# Mutating a nanobody against Ureaplasma HPr

## The starting design

The starting design was a 120-residue nanobody modelled against an HPr family phosphocarrier protein from Ureaplasma. Nothing was measured in the lab: every structure and every outcome here was computed.

Target sequence: MVRRKYIIKAKVEDFIKCISSLVNQTCDFSSSIKVHANNMKADGKSIINIMALGIVENTAVEFVANGDDEHEAIQRIHEILERYEVI

Starting nanobody: QVQLQESGGGLVQAGGSLRLSCAASGSVTRIDDMDWDRQAPGKQRELVATISRGGSPYYADSVKGRFTISRDNAKNTVYLQMNSLKPEDTAVYYCNADVLLTPGLYRSYWGQGTQVTVSS

A model of the two together, with the target as the first chain:
């Protein structure tokens, strides 16, 4: 199990653009992915549940990957967040 | 609302054992993962152990082989059996529970913590 924490540095409309790319990538991994924010946890392979977390600028977010490809999943999530400049 | 209450902390000599308990009460329908975290003075909070609803555990490397997490789903209670305690295990131990809101979405609750002190 691998986890990584971030503070979101983008406005909510820019983070929303990132979510569909994020879910497309997380769905390719066998690991379970969870997203924690605002005292809630969501399935990291579900756009609707991630949106329900209410992530906005300056929200603390934690990604947790657990499975055979957990290190690859966490690294790929990091790269997506950087590419969209939301961290 | 859900309330988490830790118990079982205390002072113990190195090599000793303690068992922590954490019971959830209130509007509890279904709990997914339950965790034990700890925070030593001047350090960041760290995960100690987690257990899924199905009973699958995960342990931090620092406690593997010494600590055992378990849960009783009928009582909404998680336990941490801590054996071969070391002074480095001294911390406040917090429990956490993820309570189902809708499929794939959980609200996370924390207890107030229980002190564990291991003397040499």
């Amino acid at each position: 199990m691998v986890r990584r924490k971030y503070i979101i540095k983008a406005k909510v409309e820019d983070f929303i653009k990132c979510i569909s790319s994020l879910v497309n990538q997380t769905c390719d991994f066998s690991s379970s992915i969870k997203v924690h924010a605002n005292n809630m946890k969501a399935d990291g392979k579900s756009i609707i549940n991630i949106m329900a977390l209410g992530i906005v600028e300056n929200t603390a977010v934690e990604f947790v990957a657990n499975g055979d490809d957990e290190h690859e999943a966490i690294q790929r999530i990091h790269e997506i967040l950087e590419r969209y400049e939301v961290i | 609302q859900v309330q988490l209450q830790e118990s079982g902390g205390g002072l113990v000599q190195a090599g000793g054992s303690l068992r922590l308990s954490c019971a959830a009460s209130g509007s509890v329908t279904r709990i997914d993962d339950m965790d034990w975290d700890r925070q030593a003075p001047g350090k960041q909070r760290e995960l100690v152990a987690t257990i899924s609803r199905g009973g699958s555990p995960y342990y931090a490397d620092s406690v593997k082989g010494r600590f055992t997490i378990s849960r009783d789903n009928a009582k909404n209670t998680v336990y941490l059996q801590m054996n071969s305690l070391k002074p480095e295990d001294t911390a406040v131990y917090y429990c956490n529970a993820d309570v189902l809101l809708t499929p794939g979405l959980y609200r996370s609750y924390w207890g107030q913590g229980t002190q564990v002190t291991v003397s040499s």

Residues are numbered sequentially along each chain, not by an antibody scheme.

The nanobody's CDR3 loop lay along a target strand, with Gly104, Tyr106 and Ser108 making backbone hydrogen bonds to target Asp43, Lys41 and Asn39, respectively. Its Leu105 nestled against target Ala42 and Ala52, while the backbone of Pro103 and Gly104 bonded to Asn49 in a target helix.

Nanobody Asp98 formed a salt bridge with target Lys41, and Asp32 and Asp33 in CDR1 paired with target Lys34. At the target's N-terminus, Met1 rested against Thr50 and Tyr58 of CDR2, and Arg3 against framework Leu47.

Each step mutated the template, meaning the best design so far, and was compared with it.

## Step 1: D98E and G104S

With D98E and G104S in CDR3, the nanobody was predicted to bind far more weakly. Asp98 had paired with target Lys41, and Gly104 had bonded to target Asp43 and Asn49. The mutant had no reliable pose. A longer acid or the loss of glycine's backbone freedom could have been responsible.

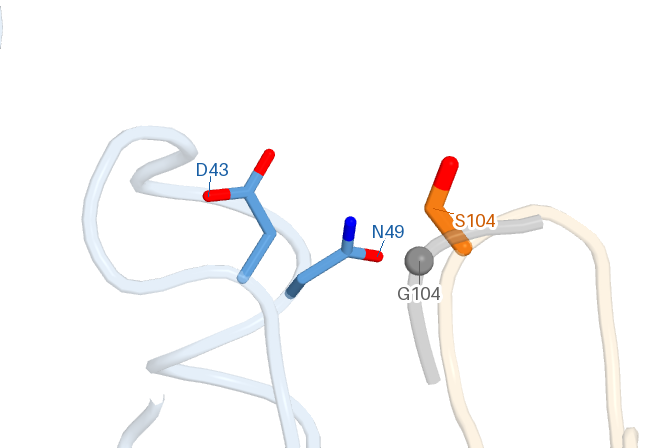
G104S beside target Asp43 and Asn49, with the old side chain in gray, the new in orange and target residues in blue. Dashes in these pictures mark polar contacts in a single prediction; a bond that most other predictions lack is treated as absent in the text.

## Step 2: Y58L

Y58L in CDR2 weakened predicted binding. Leucine still lay against target Met1, as tyrosine had, but nanobody Thr50 lost its contact with that methionine. The branched side chain may have seated the target's N-terminus less well.

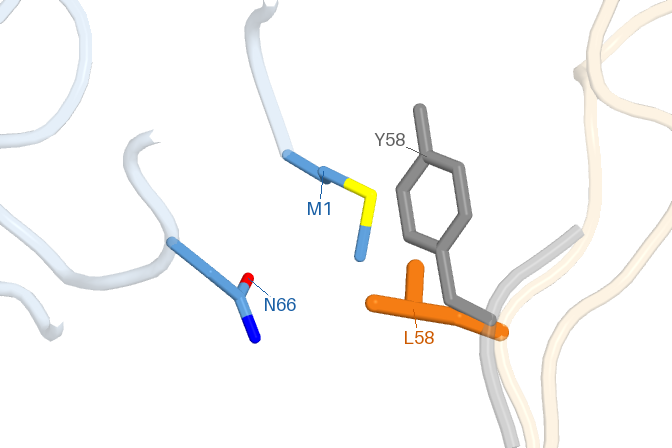
Y58L with target Met1 and Asn66.

## Step 3: V99I

V99I left predicted binding essentially unchanged. Neither side chain at this CDR3 position kept steady contact with the target. Nanobody Asn96 gained a hydrogen bond to target Lys41 without evident benefit, and the template stayed.

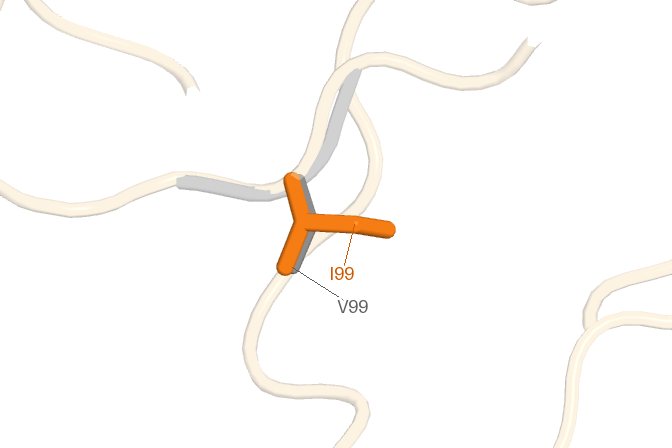
V99I, with no target residue near enough to draw.

## Step 4: P57A

The P57A mutant was predicted to bind about as tightly as the template. Neither proline nor alanine held onto the target, suggesting that CDR2 did not need the rigid ring here. The mutation was not kept.

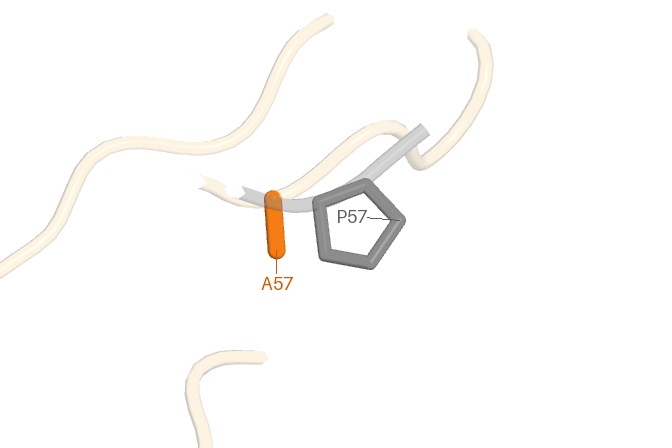
P57A, with no target residue within drawing range.

## Step 5: D98Q and L105F

Combining D98Q with L105F gave much weaker predicted binding. No dependable pose emerged. Glutamine removed the charge that had faced target Lys41, and phenylalanine may have been too bulky for leucine's place against target Ala42 and Ala52. Their effects could not be separated.

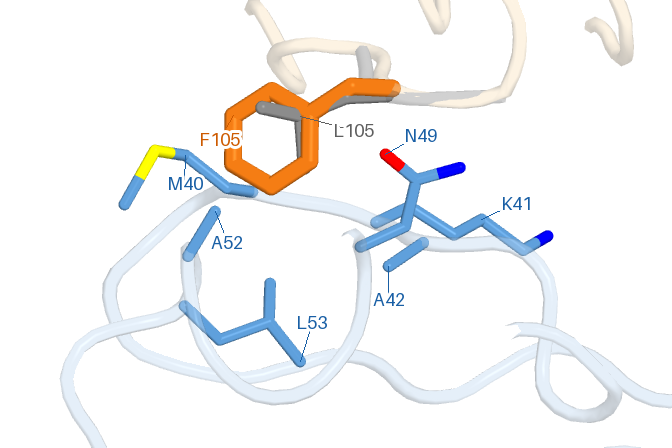
L105F among target Met40, Lys41, Ala42, Asn49, Ala52 and Leu53.

## Step 6: T50Q and D98Q

The design carrying T50Q and D98Q was predicted to bind more weakly. Gln50 only grazed target Met1, where threonine had sat snugly. Gln98 still touched target Lys41, but a neutral hydrogen bond replaced the salt bridge. Nanobody Asp32 and Asp33 also lost their pairing with target Lys34, so the cost may have been spread across the interface.

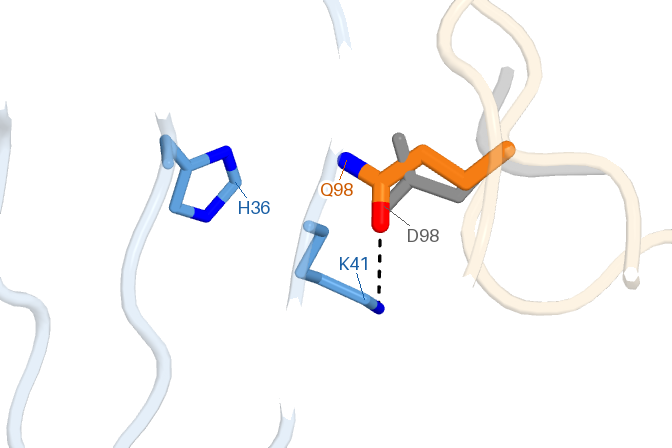
D98Q with target His36 and Lys41.

## Step 7: P103R and R107Q

Predicted binding weakened with P103R and R107Q in CDR3. Arg103 preserved proline's backbone hydrogen bond to target Asn49. Gln107 bonded to the backbone of target Asn39, whereas arginine had only brushed Asn39 and Met40. These contacts did not explain the decline.

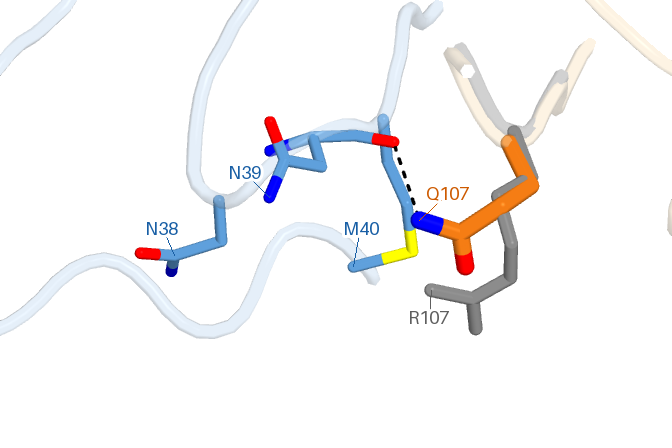
R107Q near target Asn38, Asn39 and Met40.

## Step 8: D32M and L101Y

D32M with L101Y was predicted to bind far more weakly. Methionine gave up the CDR1 aspartate's salt bridge to target Lys34, and nanobody Thr50 came away from target Met1. Tyr101 pressed against target Met40, which Leu101 had scarcely reached, and nanobody Leu105 joined it there. The added hydrophobic contact did not rescue the pair.

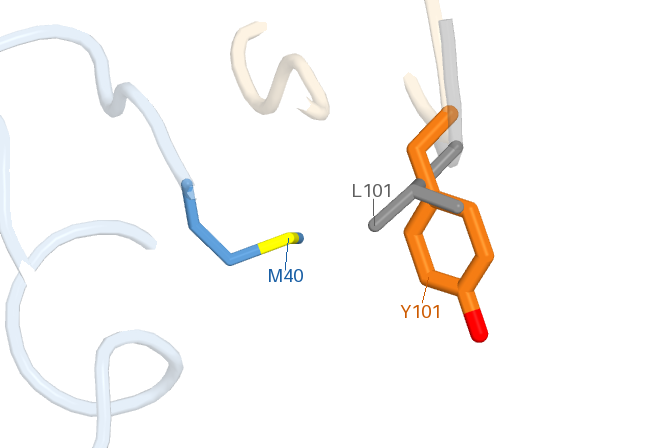
L101Y beside target Met40.

## Step 9: D98E and L105N

A large loss of predicted binding followed D98E and L105N. The mutant could not be placed with confidence. Glutamate lengthened the side chain that had paired with target Lys41, while asparagine brought a polar amide to the nonpolar patch at target Ala42 and Ala52. Either could have unsettled CDR3.

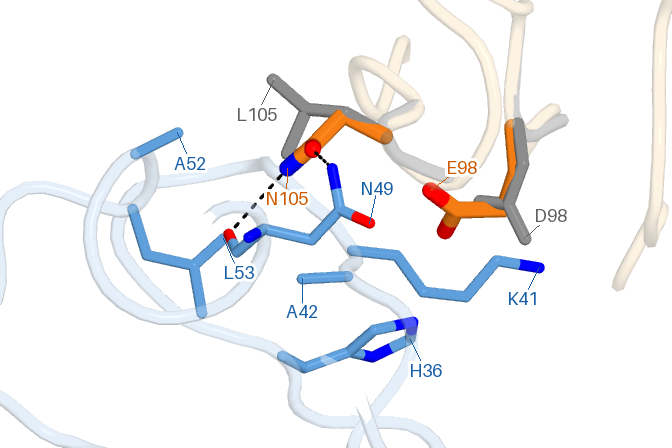
L105N and D98E with target His36, Lys41, Ala42, Asn49, Ala52 and Leu53.

## Step 10: R30N and Y58S

With R30N and Y58S, the nanobody was predicted to bind more tightly, and this design became the template. Position 30 in CDR1 had no steady target contact before or after. Ser58 kept the contact with target Met1 and added a hydrogen bond to target Asn66. A small hydroxyl side chain plausibly suited this spot, although the serine was not tested alone.

In the framework, Leu47 gained contact with target Val64, and Arg45 a backbone hydrogen bond with target Arg3. The improvement came despite nanobody Asp61 approaching the like-charged target Glu70 and nanobody Asp32 losing its salt bridge to target Lys34. That bridge therefore seemed dispensable, and an incomplete explanation for step 8.

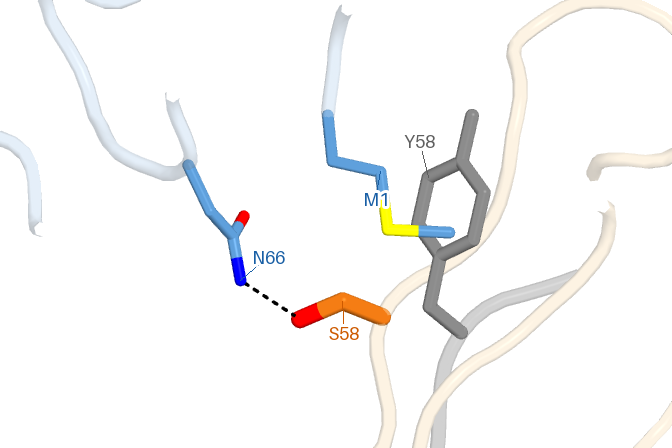
Y58S with target Met1 and Asn66.

## Step 11: T50A and D98P

T50A and D98P made predicted binding much weaker. Ala50 still touched target Met1 and Pro98 still touched target Lys41, but the salt bridge from position 98 was gone. Proline may also have strained CDR3. Nanobody Ser108 gained a backbone hydrogen bond to target Asn39, and the Asp61 repulsion with target Glu70 disappeared, but neither compensated.

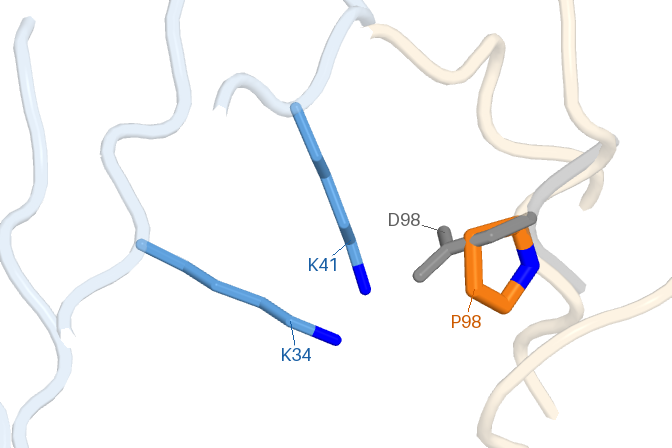
D98P with target Lys34 and Lys41.

## Step 12: Y106W and S108A

Tighter binding was predicted for Y106W with S108A, and both were carried forward. In the template, Tyr106 had leaned on target Lys41. Tryptophan spread across target Lys34, Lys41 and Ala42 while keeping the backbone hydrogen bond to Lys41. Lysine's long hydrocarbon stem makes a good surface for a broad ring, a likely but unisolated reason for the gain.

Ala108 lost serine's packing on target Asn39 but retained the backbone bond. Around target Arg3, nanobody Glu46 gained packing and a salt bridge, and a backbone hydrogen bond passed from nanobody Arg45 to Leu47.

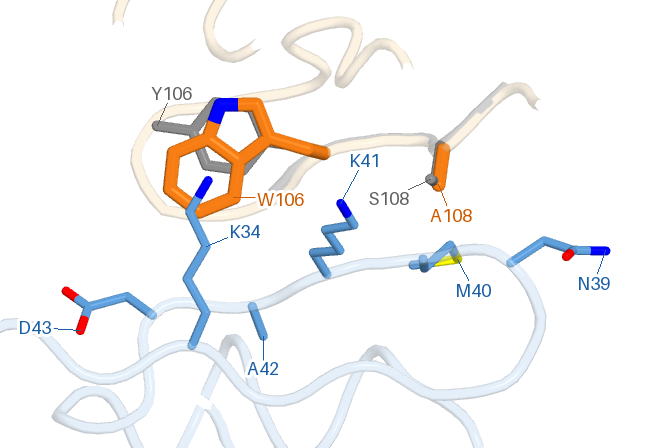
Y106W and S108A with target Lys34, Asn39, Met40, Lys41, Ala42 and Asp43.

## Step 13: P103R

On its own, P103R made no appreciable difference to predicted binding and was not kept. The hydrogen bond to target Asn49 persisted, as it came from the nanobody's backbone, which arginine could also supply.

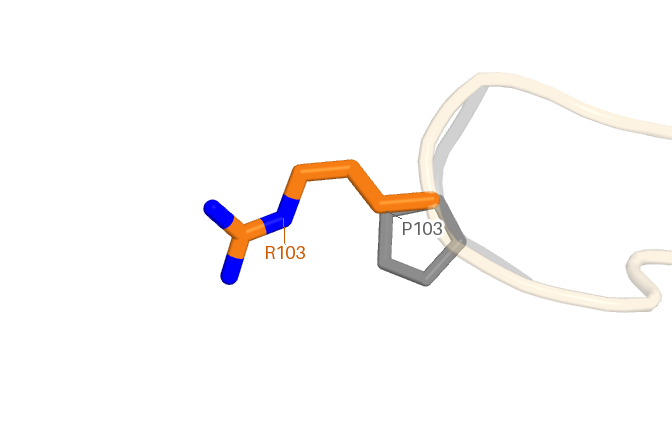
P103R, with no target residue close enough to show.

## Step 14: R107Q

Predicted binding also held level with R107Q alone, so the template stayed. Glutamine again exchanged a glancing contact with target Asn39 and Met40 for a hydrogen bond to the Asn39 backbone. The loss in step 7 may thus have depended on the combination or on the earlier template.

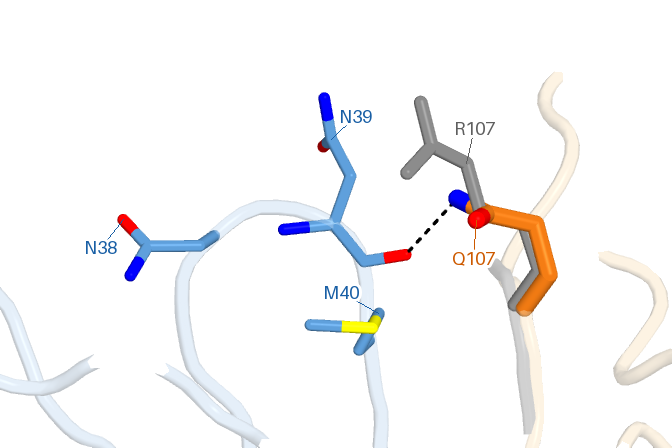
R107Q alongside target Asn38, Asn39 and Met40.

## Step 15: Y59F

The Y59F mutant was predicted to bind more tightly and became the template. Removing this CDR2 hydroxyl left the backbone hydrogen bond to target Met1 intact. At target Arg3, nanobody Arg45 regained its backbone bond, while Glu46 lost its packing and salt bridge and Leu47 its backbone bond. The gain belonged to this mutation, but the contacts gave no clear reason for it.

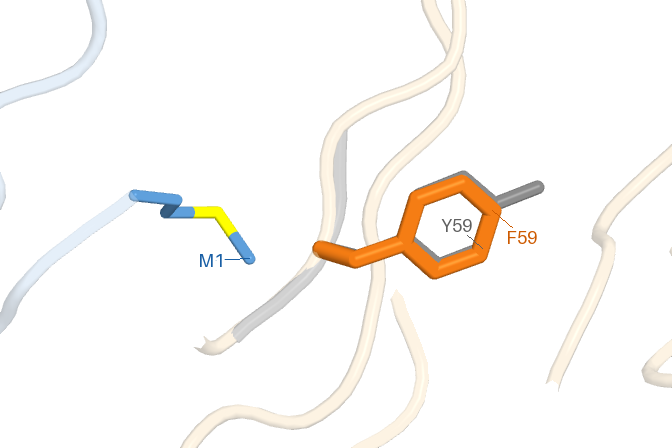
Y59F beside target Met1.

## Step 16: W106F and A108N

Binding was predicted to be far weaker with W106F and A108N. Phe106 kept its packing and backbone bond with target Lys41 but no longer covered Lys34 or Ala42. Asn108 retained the backbone bond to target Asn39 and now touched Lys41, while nanobody Gly104 lost its bond to target Asn49. The smaller ring may have anchored CDR3 less well, though asparagine could also have contributed.

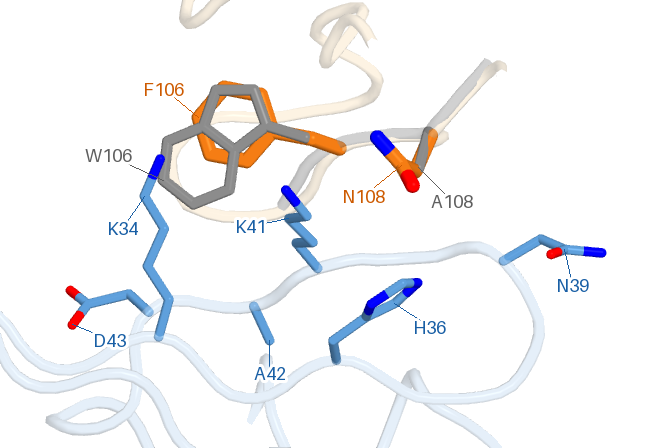
W106F and A108N with target Lys34, His36, Asn39, Lys41, Ala42 and Asp43.

## Step 17: F59H and P103V

Together, F59H and P103V were predicted to bind more weakly. Histidine lost phenylalanine's backbone hydrogen bond to target Met1 and hardly reached that residue. Valine preserved the backbone bond to target Asn49. The contacts pointed toward position 59, but neither mutation was tested alone.

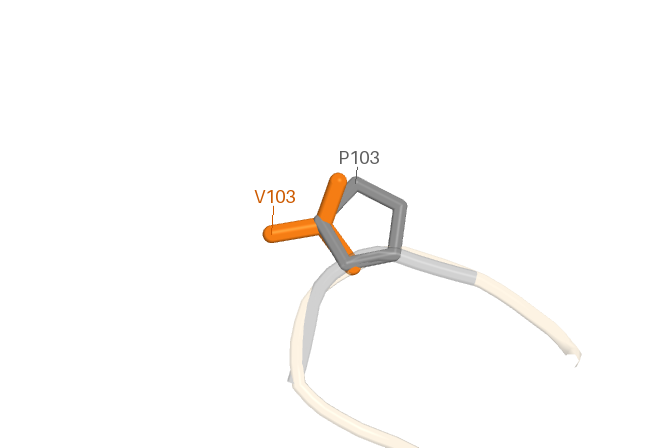
P103V, with no target residue near enough to appear.

## The final design

The best design was the template from step 15, carrying R30N, Y58S, Y59F, Y106W and S108A. It was predicted to bind far more tightly than the starting nanobody, with a confidently modelled interface.

Final nanobody: QVQLQESGGGLVQAGGSLRLSCAASGSVTNIDDMDWDRQAPGKQRELVATISRGGSPSFADSVKGRFTISRDNAKNTVYLQMNSLKPEDTAVYYCNADVLLTPGLWRAYWGQGTQVTVSS

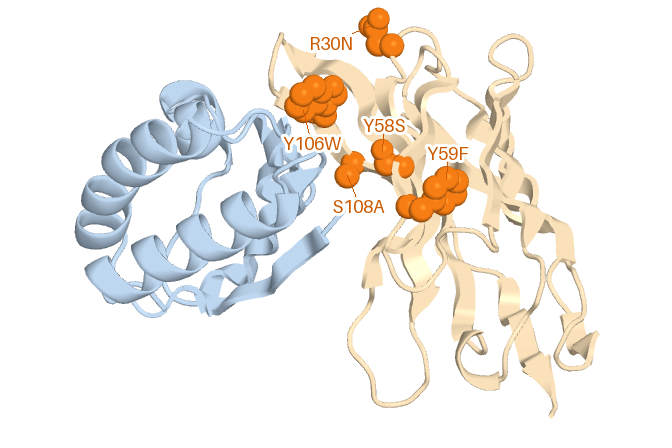
The final complex, with the target in pale blue, the nanobody in pale orange and side chains that differ from the start as orange spheres.

## What this target wants from a binder

The predictions favored a CDR3 bonded along target Asn39 to Asp43 through the backbone of nanobody positions 104, 106 and 108. The preferred design had glycine at 104, a medium-sized hydrophobic leucine at 105 against target Ala42 and Ala52, a broad tryptophan at 106 and a small alanine at 108. Positions 103 and 107 tolerated the single mutations tried.

They also favored acids around the target's lysines. In the final model, nanobody Asp98 paired with both Lys34 and Lys41, supported by Asp33 at Lys34 and by Asp35 and Asn96 at Lys41. Every design replacing Asp98 fared worse, even with glutamate, although each carried a second mutation.

Around target Met1, the favored nanobody residues were threonine at 50, phenylalanine at 59 and a small polar serine at 58 that reached target Asn66. The framework helped too: Leu47 covered target Met1 and Val64, while Asp37 and Arg45 paired with target Arg3 and Glu62, respectively.

The predictions argued against leucine at nanobody position 58 and, with the caution due to paired mutations, against replacing Asp98 or Gly104, making position 105 bulky or polar, or shrinking the ring at 106.